Client: The target is a DUF427 domain-containing protein: MITATFYGQVIARSGQTVYLEGNHYFPRESLVPGTLENSWVRTLCFWKGVARYHHVRAGDHRAPNAAWSYPRPTPLARMIKGHVAFAPGGGVIVSGARP

The starting minibinder is: EPLILYIPMRRGDREETLRLVIDSERAREEFERLEERLAETGDVIGFMREFIRFLRDEDPEAARELEEALRRLAQ

This is the structural model for those sequences.
Amino acid sequence: MITATFYGQVIARSGQTVYLEGNHYFPRESLVPGTLENSWVRTLCFWKGVARYHHVRAGDHRAPNAAWSYPRPTPLARMIKGHVAFAPGGGVIVSGARP
Amino acid sequence: EPLILYIPMRRGDREETLRLVIDSERAREEFERLEERLAETGDVIGFMREFIRFLRDEDPEAARELEEALRRLAQ
């Protein structure tokens, strides 16, 4: 079970994360509703496609661009479609062990 | 409502990031159209080439920067 916390609040918890390139990708539905806000920031990954960034919020706390997802990944990255990863150092703490 | 696109690159031992501001509605629409094709094909080089072609008319400076990035990646 992998857990993401933000300022002491659980914002995602799942036993079905995909671990890729050092990041846990949480199923989008495992996030607490309202945790993500849209951002205008994108990155181009040469094998995953275009990442979309999100701001992370819980309660009165907000971290700009602290999460990303690949809503339209390339075929090679289809395993992370519909999943969200959190940026190290953005205030979200990812912890736990996979079963 | 501009999009900000970052493209990570490596030059020898160094990591660098190209930053493009996509600030016209037409350019944003074209980027999104090409993103959808990229998702179908997996062809990142083709995505960059088509976006460069579009940008030559819309933002020649951005086109030159993206073309330079493509040359460094393709070797």

Consultant: All the structures and binding effects we discuss are computed predictions, not measurements.

Client: What does P2F+M48W do? The binder's loop residue P2 grazes target W40, and its M48, in helix 2, rests on target L44.

Consultant: Predicted binding is far weaker. No reliable bound arrangement emerges, so contacts cannot explain the loss or assign it to either replacement.

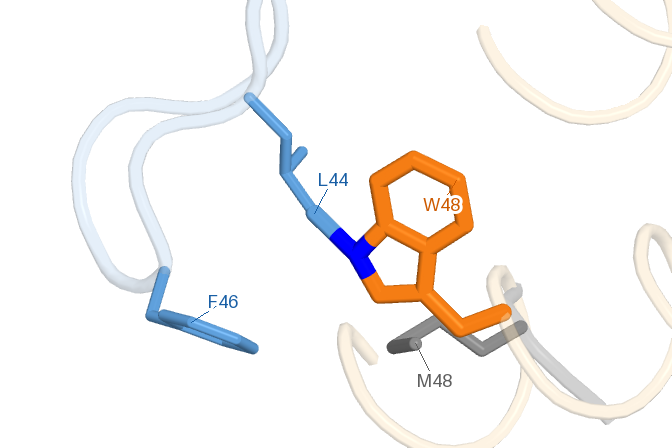
M48W beside target L44 and F46, with the old side chain gray, the new one orange and target residues blue. Dashes in these pictures mark polar contacts in a single prediction; the text follows the consensus of the predictions, so the two can differ.

Client: How about A39F+F47I? In helix 1, A39 touches target R72; in helix 2, F47 meets target L44.

Consultant: This variant ranks worse. F39 reaches target R72, P73 and K81, but I47 has no lasting contact, and among other shifts, binder I7 leaves target F46. Thinner hydrophobic cover around target L44 and F46 may outweigh the gains.

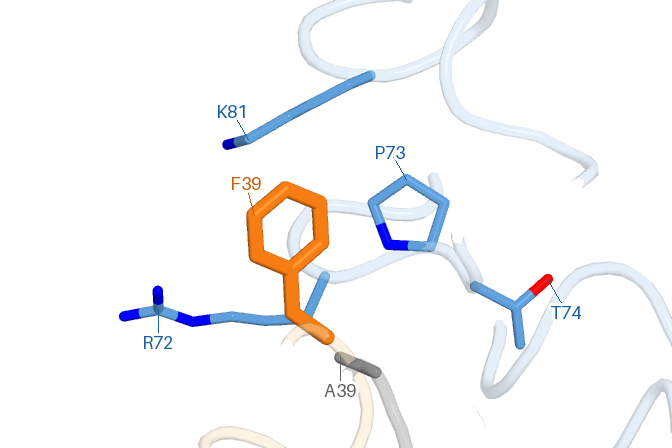
A39F with target R72, P73, T74 and K81.

Client: And I4L+V44L? I4, in strand 1, forms backbone hydrogen bonds with target W40 and R42. Binder V44, in helix 2, lies against target L44 and F46.

Consultant: The calculation disfavors it. Both leucines keep those contacts, and L4 adds target V41, but binder I7 loses target F46. The larger side chain at binder position 44 may crowd its neighbors.

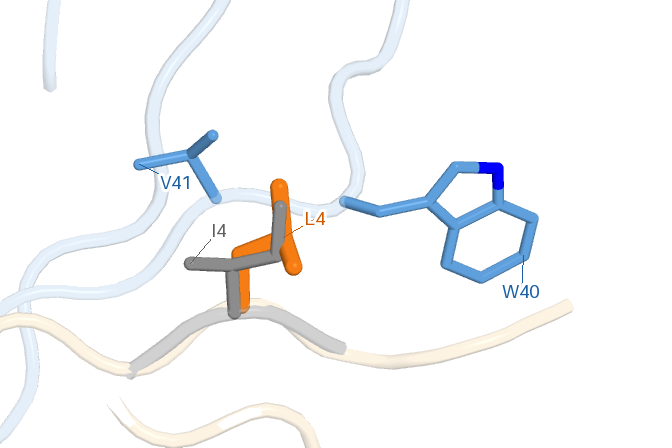
I4L beside target W40 and V41.

Client: What about L3M+I4V? In the same strand, L3 leans on target W40, next to the backbone pairing of I4.

Consultant: Predicted binding is stronger, and this becomes the parent, the design on which further replacements are made. M3 lies against target R42, V4 keeps the backbone bonds, and binder E35 adds packing against target R72. Flexible methionine may fit along the arginine, while valine suits a strand, but their contributions are not separated.

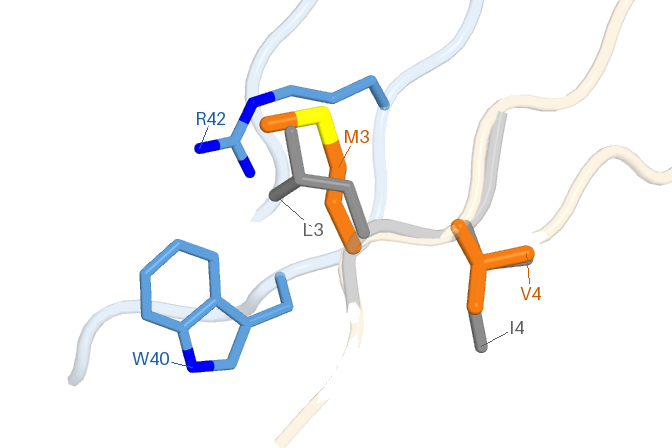
L3M+I4V with target W40 and R42.

Client: Take M3I+R56Q. M3 touches target R42, while R56, in helix 2, has no stable target partner.

Consultant: The pair is predicted to impair binding. I3 still meets target R42 and Q56 stays uninvolved, so the contacts leave the decline unexplained.

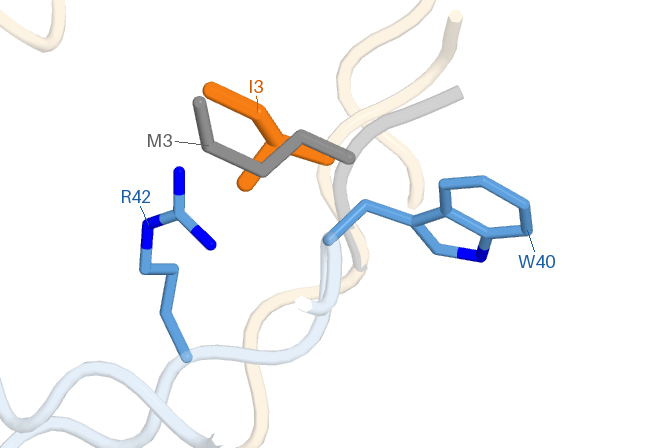
M3I beside target W40 and R42.

Client: What happens with Y6L+I7K in strand 1? Y6 touches target V41 and pairs with the backbone of target R42 and L44; I7 rests on that leucine.

Consultant: It ranks far worse. Neither new residue holds a target contact, and the backbone bonds at position 6 disappear. Placing a charge against a hydrophobic patch, removing the aromatic ring, or both could unseat the strand.

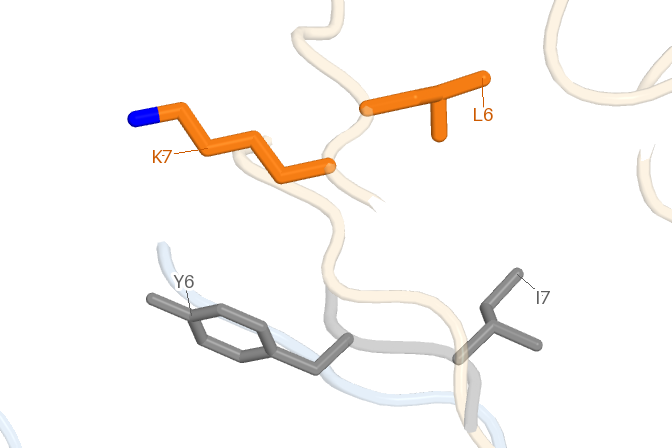
Y6L+I7K, with the old binder overlaid on the new pose and no target residue near enough to draw.

Client: And R28Q+E35V in helix 1? R28 brushes target W40, while E35 lies against target V50 and R72, forming a salt bridge with the arginine.

Consultant: The pair is predicted to be neutral, so the parent stays. Q28 remains marginal, and V35 keeps target V50 but loses R72. The salt bridge seems dispensable, perhaps because valine offers a good nonpolar fit in exchange.

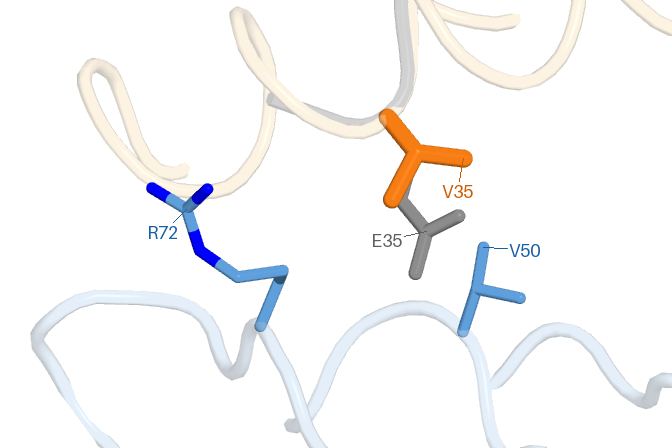
E35V with target V50 and R72.

Client: How does E1D+G42Q fare? Both are binder loop positions: E1 touches target W40, and G42 skims target T74 and P75.

Consultant: Predicted binding is weaker. Yet D1 gains a hydrogen bond to target W40, while Q42 bonds to target T74 and the backbone of W47 and L76, nestling against T74 through L76. These contacts do not explain the result; losing glycine's backbone freedom or burying polar groups might cost more than they return.

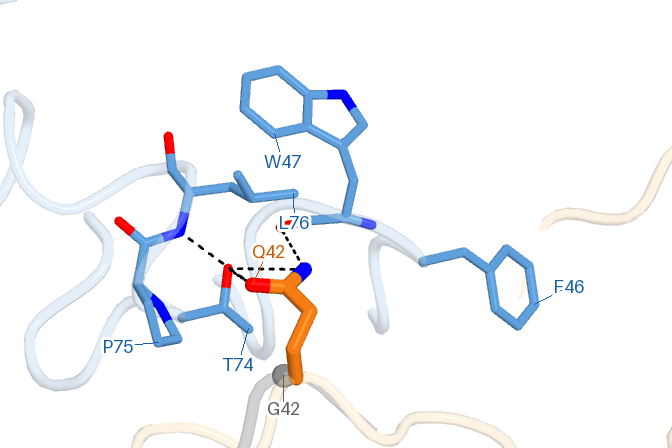
G42Q among target F46, W47, T74, P75 and L76.

Client: What of E1V+V4I? E1 sits on target W40, and V4 pairs with the backbone of target W40 and R42.

Consultant: It ranks worse, although those contacts persist. That fits a preference for valine at position 4, but E1V could equally be responsible.

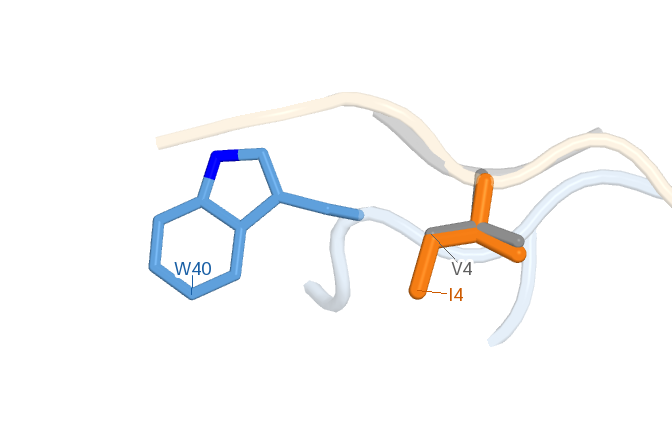
V4I beside target W40.

Client: Consider Y6V+T41W. Y6 covers target V41 from the paired strand, and binder T41, in helix 1, only grazes target P75.

Consultant: This is strongly disfavored by the calculation. V6 keeps the backbone bonds but touches target T43 instead of V41, binder I7 loses target L44, and W41 remains peripheral. Backbone pairing alone seems insufficient, and tyrosine may help seat the strand, though the bulky tryptophan could also contribute.

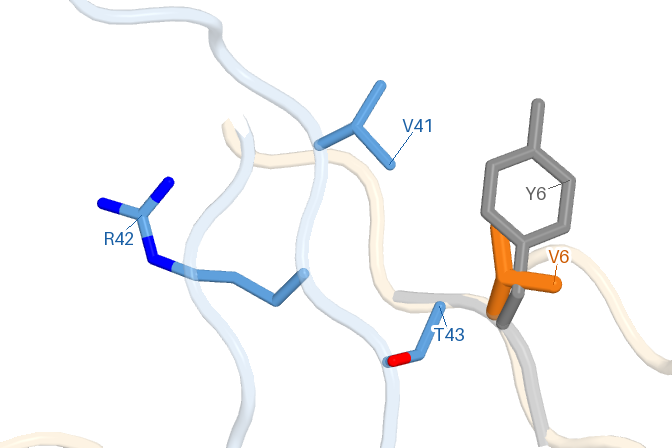
Y6V with target V41, R42 and T43.

Client: What about E35V+A39G in helix 1? E35 contacts target V50 and makes the salt bridge to target R72, which A39 also touches.

Consultant: The pair is predicted to improve binding and becomes the parent. V35 rests on target V50, while G39 only skims target R72 through P75. Binder F31 now meets target R42, E32 forms a salt bridge with that arginine, and L38 reaches target G49. Since E35V is neutral alongside R28Q, glycine may be what lets the helix settle differently, possibly with valine's help.

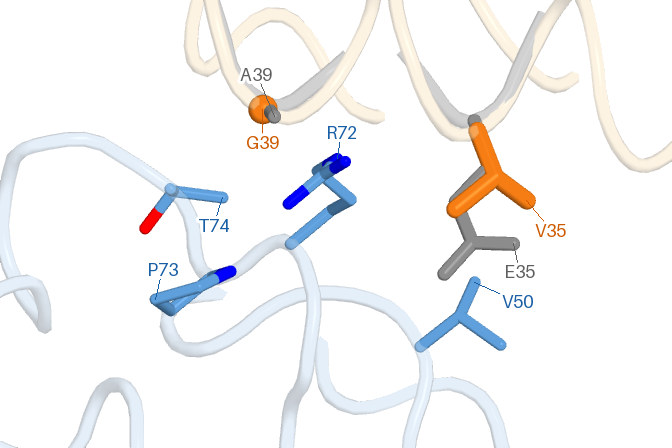
E35V+A39G with target V50, R72, P73 and T74.

Client: And V4F+G39M? V4 supplies backbone bonds to target W40 and R42, and G39 lightly brushes the target's R72 loop.

Consultant: The predicted effect is deleterious. F4 preserves the bonds and M39 lies against target R72 and P73, but binder L38 loses target G49. Bulk at position 39 may hold the helix away, consistent with the A39F variant, although neither replacement appears alone.

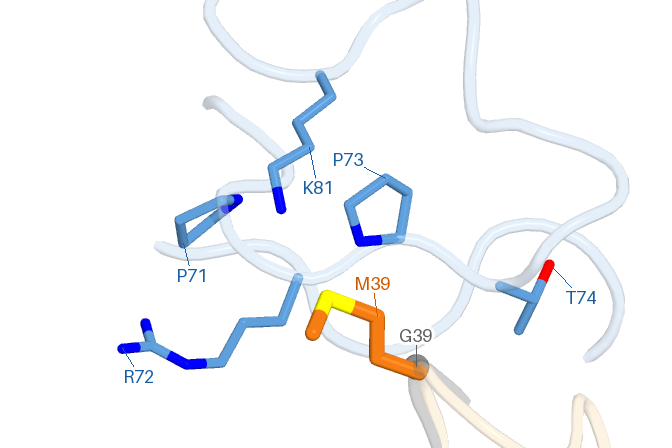
G39M with target P71, R72, P73, T74 and K81.

Client: How about M9Y+L73F? M9, in strand 1, has no lasting target contact; L73, in helix 3, touches target F46.

Consultant: It ranks about level with the parent and is not kept. Y9 stays uninvolved, F73 keeps target F46, and binder Y6 adds target T43. Either hydrophobic side chain seems adequate at position 73.

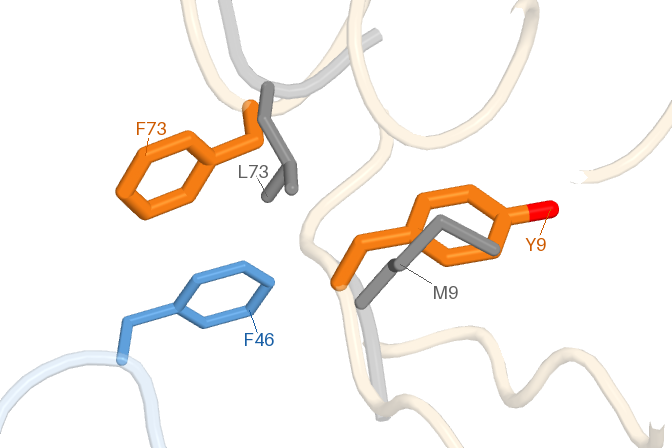
M9Y+L73F with target F46.

Client: What does E36A+L70A do? In this parent, E36 of helix 1 lies against target R72 and forms a salt bridge with it. L70, in helix 3, lacks a regular target partner.

Consultant: Predicted binding is essentially unchanged, so the parent stands. A36 scarcely reaches target R72, A70 remains uninvolved, and binder L38 loses target G49. This salt bridge also looks optional, perhaps because water competes for the charges. Losing the G49 contact evidently need not be costly either.

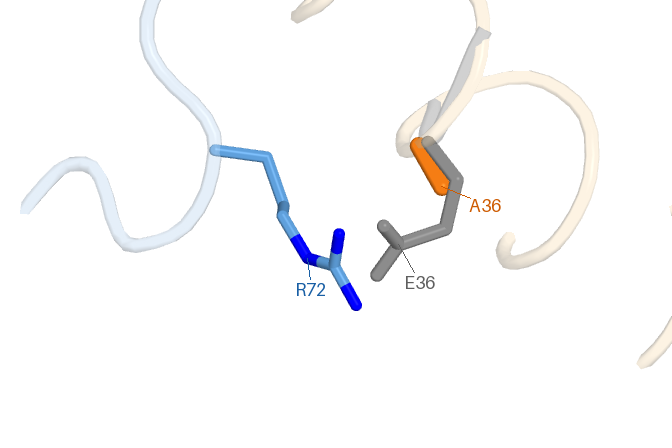
E36A beside target R72.

Client: Take M3Y+L5N in strand 1. M3 now touches target W40 and R42, and L5 covers target R42 and T43.

Consultant: Predicted binding is much weaker. Y3 keeps both partners and adds a hydrogen bond to target R42, and binder P8 gains target L44, but N5 loses target T43. Polar asparagine, a poor strand former, is a plausible cause, though the tyrosine may share the blame.

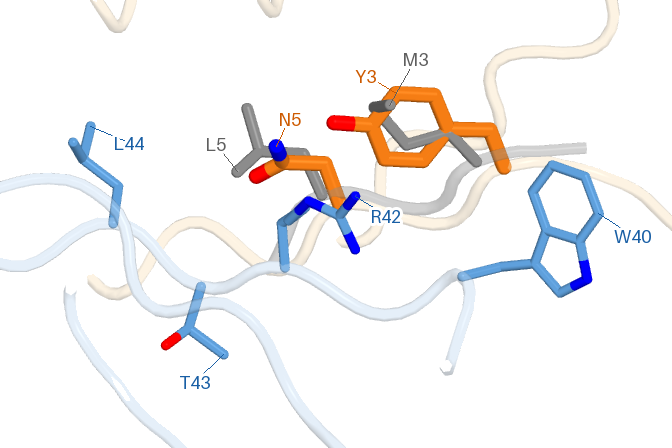
M3Y+L5N with target W40, R42, T43 and L44.

Client: And E29R+L73F? E29, in helix 1, holds no target contact, while L73 rests on target F46.

Consultant: The variant ranks about the same and is not carried forward. R29 finds no partner and F73 retains target F46, again suggesting tolerance there.

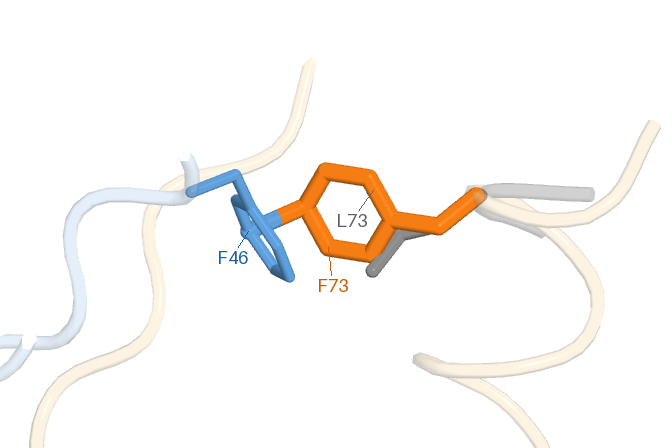
L73F beside target F46.

Client: Which design is best overall?

Consultant: The one carrying L3M+I4V+E35V+A39G, which ranks far better than the start and has a confidently predicted interface: EPMVLYIPMRRGDREETLRLVIDSERAREEFERLVERLGETGDVIGFMREFIRFLRDEDPEAARELEEALRRLAQ

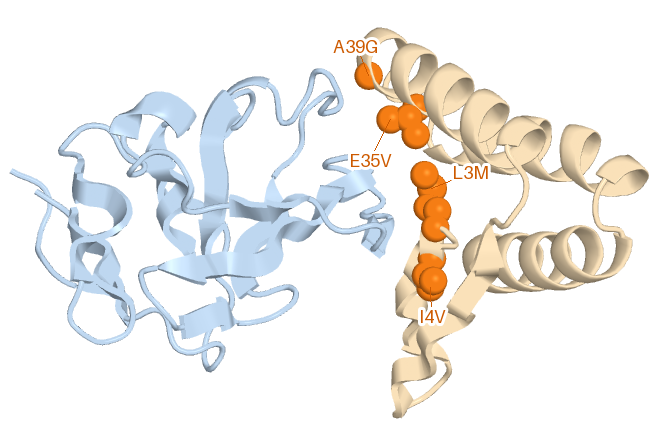
The final complex, with the target pale blue, the binder pale orange and side chains that differ from the start as orange spheres.

Client: So what does this target want from a binder?

Consultant: The predictions favor a strand whose positions 4 and 6 pair with the backbone of target W40, R42 and L44. Its preferred side chains are flexible methionine at 3, compact valine at 4, leucine at 5 and aromatic tyrosine at 6. Hydrophobic binder residues I7, V44, F47, M48 and L73 cover the patch formed by target L44 and F46, with phenylalanine also tolerated at 73.

Along helix 1, the favored arrangement puts nonpolar F31 and V35 on target V50, acidic E32 by target R42, L38 against target T74, and glycine at 39. Salt bridges to target R72 appear optional.

Because the replacements come in pairs, the cautions are inferences. The calculation tends to disfavor polar or charged residues at binder positions 5 and 7, loss of the rings at 6 and 47, and added bulk at 4, 39, 42, 44 or 48, even when a variant gains new contacts.